Q: What surface of the target, a bacterial winged helix-turn-helix transcriptional regulator, does this nanobody cover?

Target: MSEWTFLTNHARVLMQLANQSQITARDLSSLIGITERSVRSIIADLEAEGYIEKLKEGRRVNYKIHTKLPFRHPTQKDHSIEKLLKALGCKPAK

Starting nanobody: DVQLQASGGGSVQAGGSLRLSCVASQNISRFRVLGWYRQVPGSQRERVALITYDHLIYAGSVEGRFTISRDNAKNSIYLQMNNLKPEDSAVYYCRARYNYDYWGQGTQVTVSS

Modelled complex:
Amino acid sequence: MSEWTFLTNHARVLMQLANQSQITARDLSSLIGITERSVRSIIADLEAEGYIEKLKEGRRVNYKIHTKLPFRHPTQKDHSIEKLLKALGCKPAK
Amino acid sequence: DVQLQASGGGSVQAGGSLRLSCVASQNISRFRVLGWYRQVPGSQRERVALITYDHLIYAGSVEGRFTISRDNAKNSIYLQMNNLKPEDSAVYYCRARYNYDYWGQGTQVTVSS
């Protein structure tokens, strides 16, 4: 039985990375309720399009979000993803 | 099918400059992401620079020294590399993406001190 929600898991991962730039795939898996494999796949998608950048600082991974990039779908292409993050109370590091 | 041909690599002294070129077999205006990556033997390929949705994104290690650009009329993507350092030595690969990634064959950059 599928249950719909307003946001995709890509959006949920993006928001969590915005709130916790050093959050692990394990923590994301637990918070969102999807497998670690799915989390890593979503991170790879976001990285491939330039929405996030993985930064290694010693043993830690830190995620930078490029908030000025537009939404992917043509109906929202004139808006940056920053609008989503702000609307939902996310506070990405600049 | 899209083919990318990378060129412009070579040997240069530290502090020098090189300009990499990547020619696509199709109009590059169709791609959402264009970029350059580099790889040192034994390491994973790392992102150097992207053009995505008209935004330019650079790795921190090259920001201010490298400039990515495109020329749609020549179906070409460029990477201008200034103030080169020995740690920039790598094989550089160009990338074009719409729904799938297409990669160039790579061009070697060697920076001597």

A: It covers a helix end at Glu47 to Glu49, the adjoining Gly50 and strand, and a loop from His66 to Lys77. Numbering runs sequentially along each chain, without an antibody scheme. All structures and binding outcomes here are computed, not measured.

Q: The first step is R97M, in CDR3. Binder Arg97 lies against target Ala48 and forms a salt bridge with Glu49. What happens?

A: Computed binding goes down, and no reliable pose emerges. Methionine cannot pair with a carboxylate, which probably matters here. The starting nanobody remains the working design.

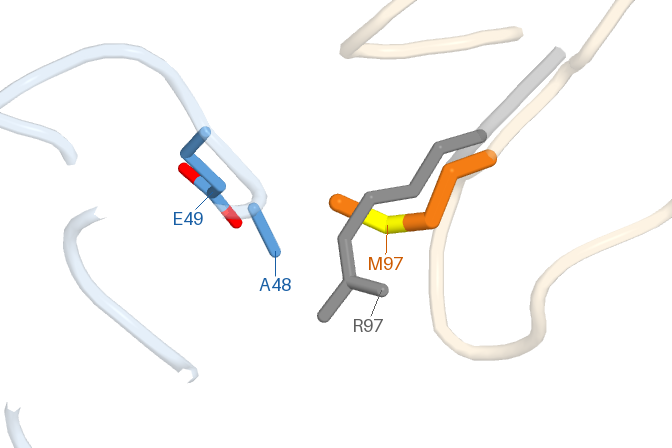
R97M beside target Ala48 and Glu49, with the old side chain gray, the new one orange and target residues blue. In every panel, a dashed line is a polar contact in that particular model; the description keeps to bonds found in a majority of the models.

Q: What about T52V, in CDR2? Thr52 hydrogen-bonds to the target's Glu49 backbone and touches Leu69.

A: Predicted affinity is higher, so the change is kept. Val52 still touches Leu69, which plausibly prefers a methyl to a hydroxyl. Binder Tyr53 trades its bond to Glu49 for one to the target's Arg72 backbone.

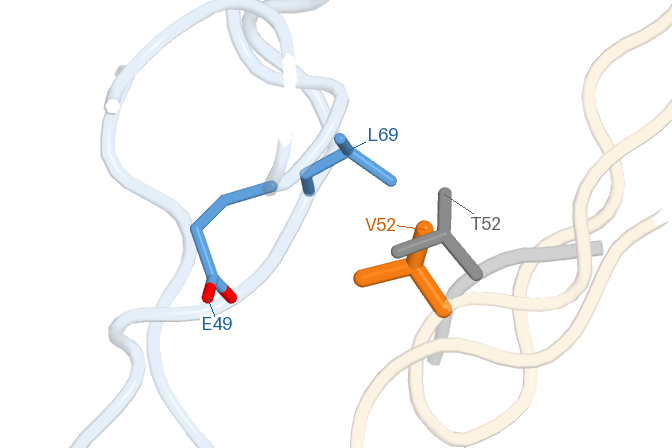
T52V with target Glu49 and Leu69.

Q: And R32Q, in CDR1? Arg32 now pairs with target Glu49 while resting against the like-charged Arg72.

A: Computed binding goes down sharply, with no dependable pose. Glutamine may give up the salt bridge without offering enough in exchange.

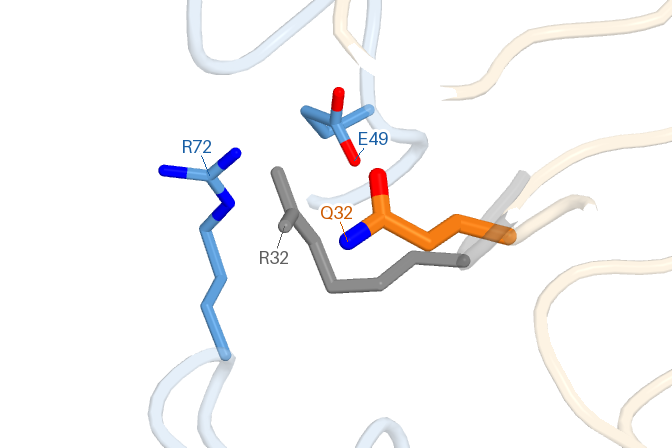
R32Q with target Glu49 and Arg72.

Q: Next is R32W+V33T+I57N. Arg32 has those same partners, Val33 touches target Glu49, and Ile57, in CDR2, meets His66 and Leu69.

A: Computed binding goes up, and this becomes the working design. Trp32 lies on target His73 and Pro74, Thr33 has no stable contact, and Asn57 bonds to the Gly50 backbone. Binder Tyr37 gains a bond to the Ala48 backbone, while Arg97 loses its salt bridge. The new ring packing and backbone bonds may help, but this step cannot apportion credit.

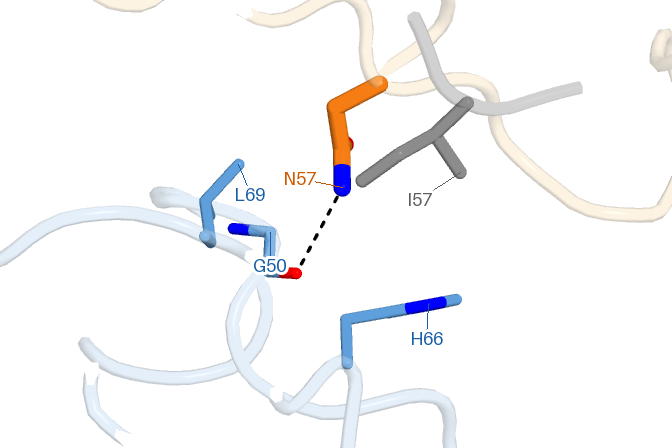
I57N with target Gly50, His66 and Leu69.

Q: How does I28L fare? Ile28, in CDR1, has no lasting target contact.

A: Predicted affinity is about the same. Leucine makes no steady contact either, which probably explains it, and Ile28 stays.

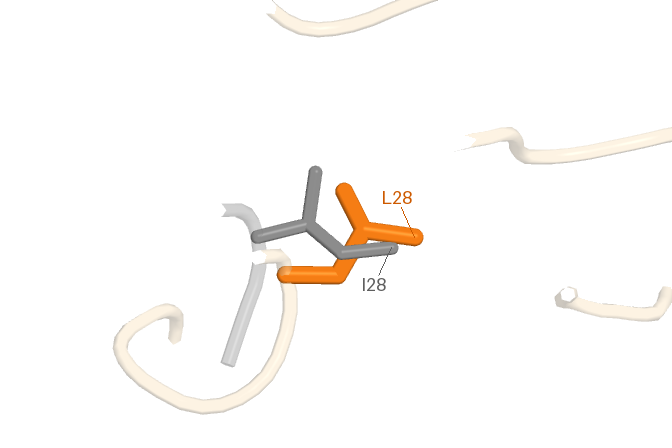
I28L, with no target residue close enough to draw.

Q: Consider V52I+Y53N+R95K. Val52 touches target Leu69 and Pro70. Tyr53 covers Pro70, Pro74 and Lys77 and bonds to the Arg72 backbone. Arg95, in CDR3, pairs with Glu49 near Arg72.

A: Predicted affinity is much lower. Ile52 and Lys95 keep the packing and salt bridge, but Asn53 only grazes the target loop. The missing ring is the likeliest cause, though it is not isolated.

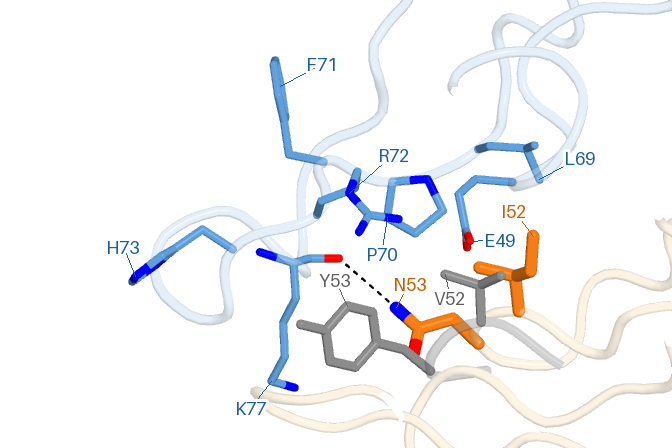
Y53N and V52I with target Glu49, Leu69 to His73, and Lys77.

Q: What does N57L do? Asn57 bonds to the target's Gly50 backbone and touches Leu69.

A: Computed binding goes down steeply. Leu57 packs against Gly50, His66 and Leu69, but its side chain cannot hydrogen-bond. The pose shifts and binder Tyr37 loses its backbone bond too, suggesting that Asn57 helps position the nanobody.

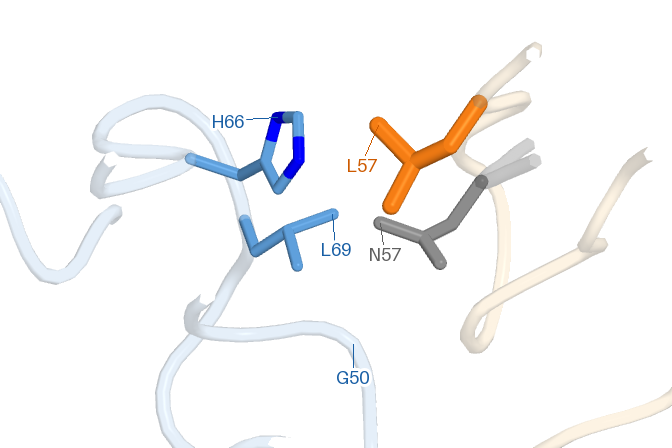
N57L with target Gly50, His66 and Leu69.

Q: And R95Y, replacing the arginine paired with target Glu49?

A: Predicted affinity is far lower. Tyrosine hardly reaches Glu49, so the salt bridge apparently outweighs any repulsion from target Arg72.

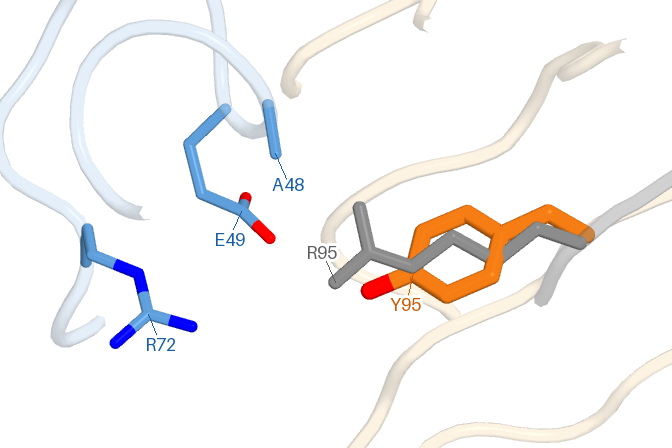
R95Y with target Ala48, Glu49 and Arg72.

Q: What about L50V+V52N+Y53S, all in CDR2? Leu50 rests on target Glu49, Val52 on Leu69 and Pro70, and Tyr53 along the loop.

A: Computed binding goes down a long way, leaving no trustworthy pose. Smaller or more polar side chains presumably strip away too much packing.

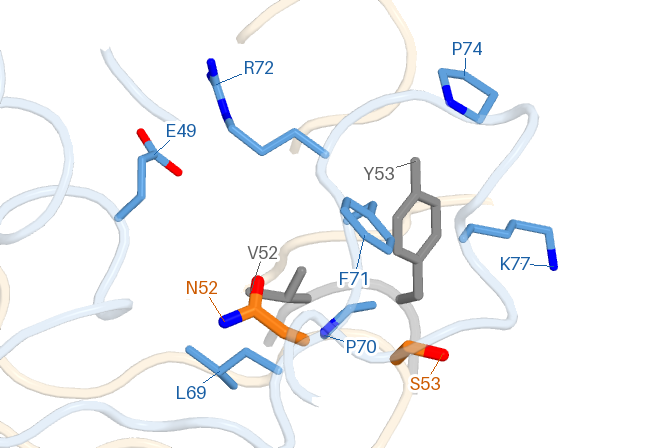
Y53S and V52N with target Glu49, Leu69 to Arg72, Pro74 and Lys77.

Q: How about N57H, at the asparagine bonded to target Gly50?

A: Predicted affinity is much lower, and the placement is uncertain. Histidine can hydrogen-bond, but its ring may not reproduce the amide's geometry.

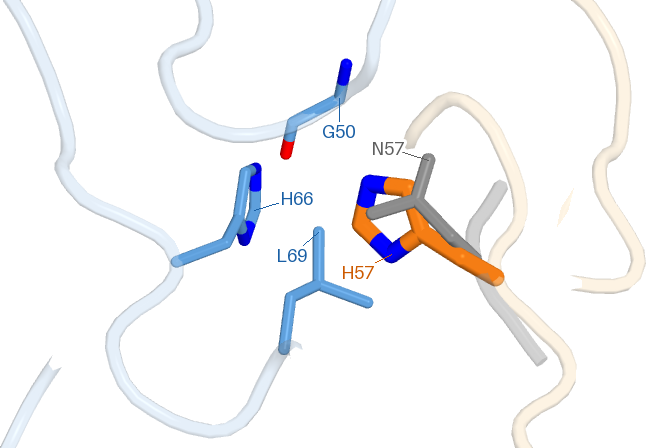
N57H with target Gly50, His66 and Leu69.

Q: W32R restores the original residue where tryptophan lies on target His73 and Pro74. What follows?

A: Computed binding goes down. Arginine loses those contacts and sits against the positive Arg72. This isolates position 32, where a broad neutral ring seems the better match.

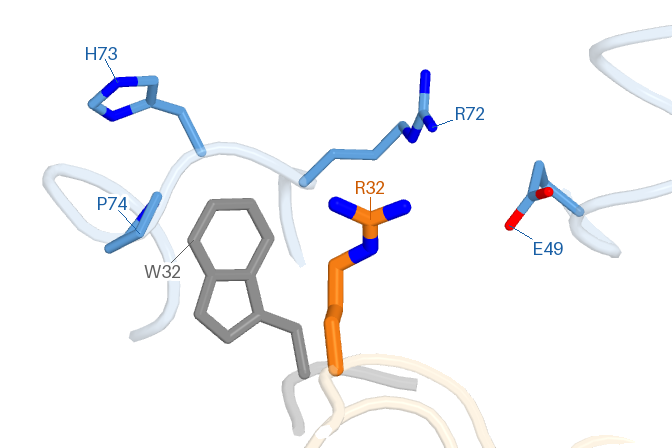
W32R with target Glu49, Arg72, His73 and Pro74.

Q: Take Y53V+N57S+R95N. The old residues hold the target's loop, Gly50 backbone and Glu49, respectively.

A: Predicted affinity is far lower, with no convincing pose. All three replacements are smaller and may fall short of their partners.

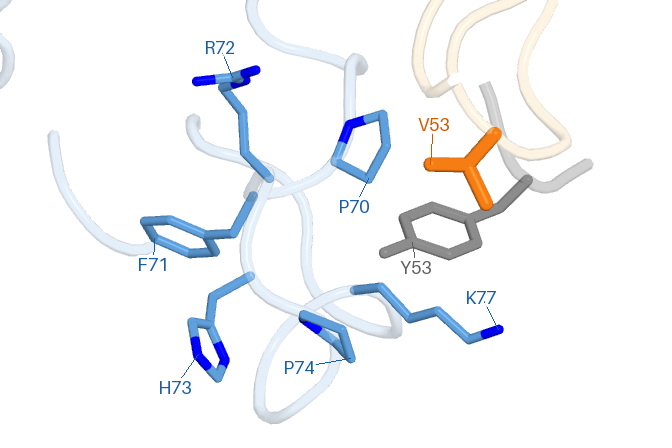
Y53V with target Pro70 to Pro74 and Lys77.

Q: And V52I+Y53A+R95S, where Val52 and Tyr53 pack against the target loop and Arg95 pairs with Glu49?

A: Computed binding goes down heavily, again without a settled pose. Losing both ring and charge probably matters more than the isoleucine, though their effects cannot be separated.

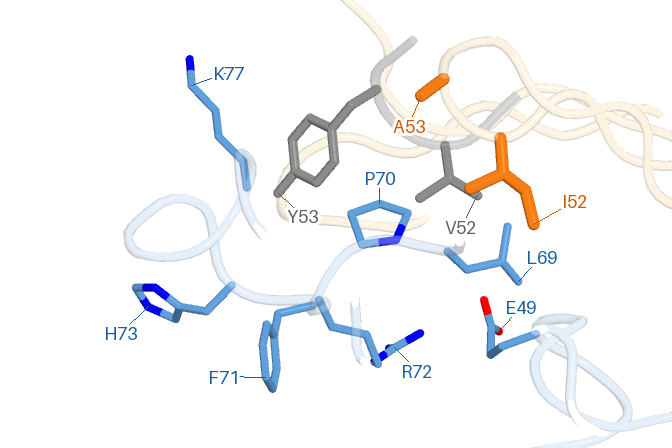
Y53A and V52I with target Glu49, Leu69 to His73, and Lys77.

Q: What of Y98D? Tyr98, in CDR3, makes no consistent target contact.

A: Predicted affinity is higher, and Asp98 joins the working design. It has no steady contact either. Binder Tyr37 gains packing on target Ala48 and Tyr53 loses Pro74, but the contacts do not explain the gain.

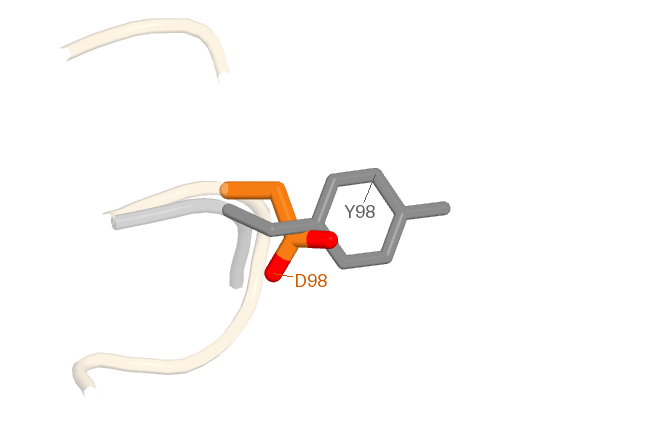
Y98D, with no target residue near enough to draw.

Q: Next comes L50I+Y58V+R95H. Leu50 and Arg95 both engage target Glu49, while Tyr58, in CDR2, brushes Glu53.

A: Computed binding goes down sharply. Ile50 only skims Glu49, and Val58 and His95 have no stable contacts. The weakened hold on Glu49 is a likely cause.

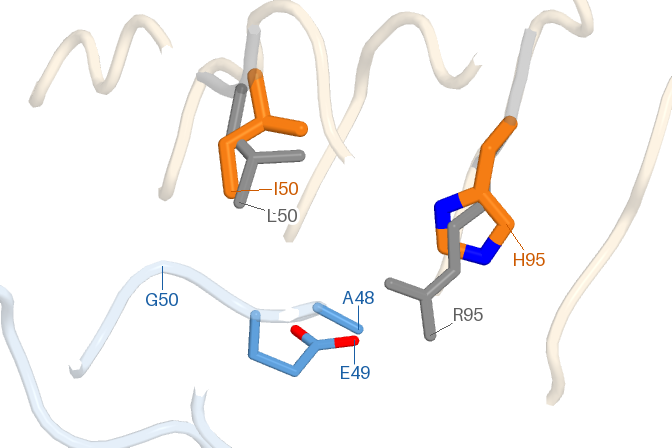
L50I and R95H with target Ala48, Glu49 and Gly50.

Q: What about L50K+N57Q+A59F? Leu50 touches target Glu49, Asn57 bonds to Gly50, and Ala59, in CDR2, grazes Glu53.

A: Predicted affinity is much lower, and no pose is reliable. Three longer side chains may crowd the interface, but none can be singled out.

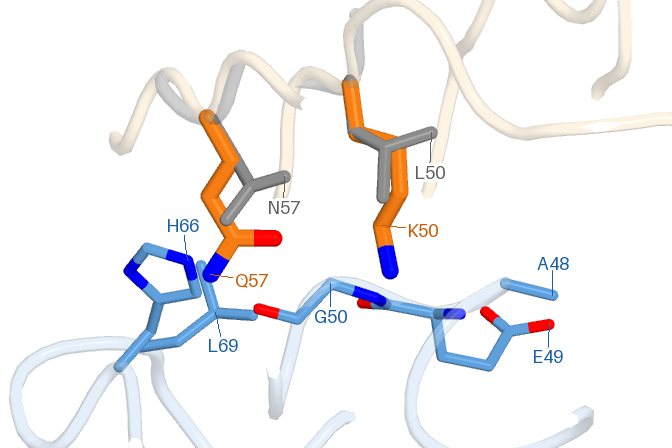
N57Q and L50K laid onto the earlier design's pose, with target Ala48 to Gly50, His66 and Leu69.

Q: And V52T, returning to threonine where valine touches target Leu69 and Pro70?

A: Computed binding goes down. Thr52 keeps only Pro70, and binder Asn57 loses its bond to Gly50. Since the two side chains have similar shapes, valine's nonpolar character is the probable advantage.

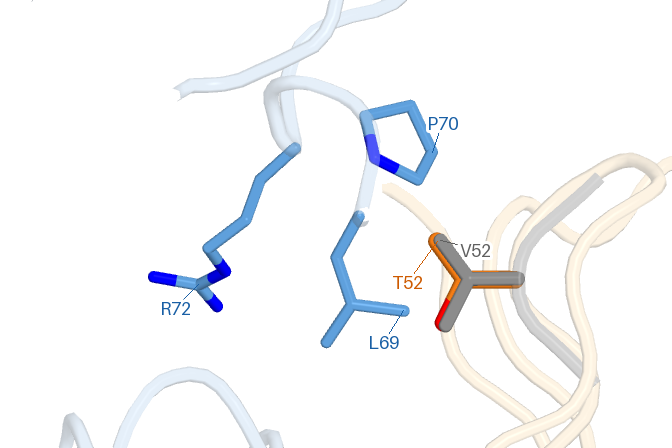
V52T with target Leu69, Pro70 and Arg72.

Q: How does Y58F fare, given Tyr58's light touch on target Glu53?

A: Predicted affinity is essentially unchanged, although binder His55 loses its bond to the target's Lys68 backbone. Phenylalanine makes the same faint contact, so the hydroxyl seems dispensable. Tyr58 stays.

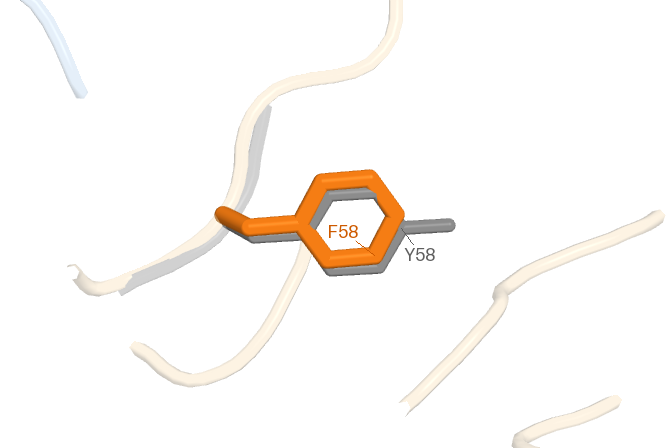
Y58F, with no target residue close enough to draw.

Q: What about Y53F+Y58F+R95Q? Tyr53 lies on target Pro70, Arg72 and Lys77 and bonds to the Arg72 backbone, Tyr58 brushes Glu53, and Arg95 pairs with Glu49.

A: Computed binding goes down. Phe53 packs broadly but loses the backbone bond, Phe58 still brushes Glu53, and Gln95 scarcely meets Glu49. Y58F alone makes little difference, so the lost bond, the lost charge or both are probably responsible.

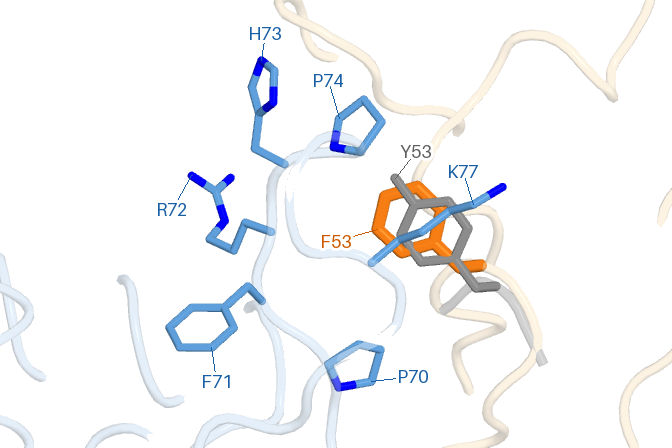
Y53F with target Pro70 to Pro74 and Lys77.

Q: Which design is best overall?

A: The one carrying R32W+V33T+T52V+I57N+Y98D. Its predicted affinity is far higher than the starting nanobody's, and its modelled interface is moderately confident.

Final nanobody: DVQLQASGGGSVQAGGSLRLSCVASQNISRFWTLGWYRQVPGSQRERVALIVYDHLNYAGSVEGRFTISRDNAKNSIYLQMNNLKPEDSAVYYCRARDNYDYWGQGTQVTVSS

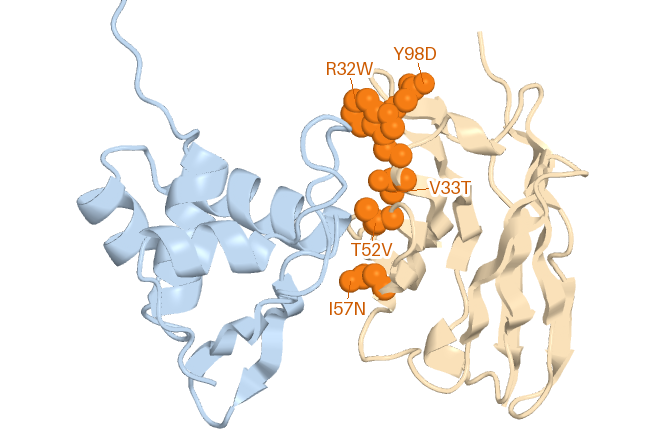
The final complex, with the target pale blue, the binder pale orange and side chains that differ from the start as orange spheres.

Q: What does this target want from a binder?

A: Along the target's loop, the predictions favor nonpolar and aromatic side chains: binder Val52 on Leu69 and Pro70, Trp32 on Arg72 to Pro74, and Tyr53 packing while bonding to the Arg72 backbone. Tyr53's importance is inferred only from combined changes. At the helix end, they favor binder Arg95 pairing with target Glu49 and the compact amide of Asn57 bonding to Gly50. Binder Tyr37, Arg47 and His55 add backbone bonds but are never varied, while positions 28 and 58 tolerate conservative swaps.

The predictions argue against arginine or glutamine at binder position 32, threonine at 52, small residues at 53, leucine or histidine at 57, and giving up the positive charge at 95.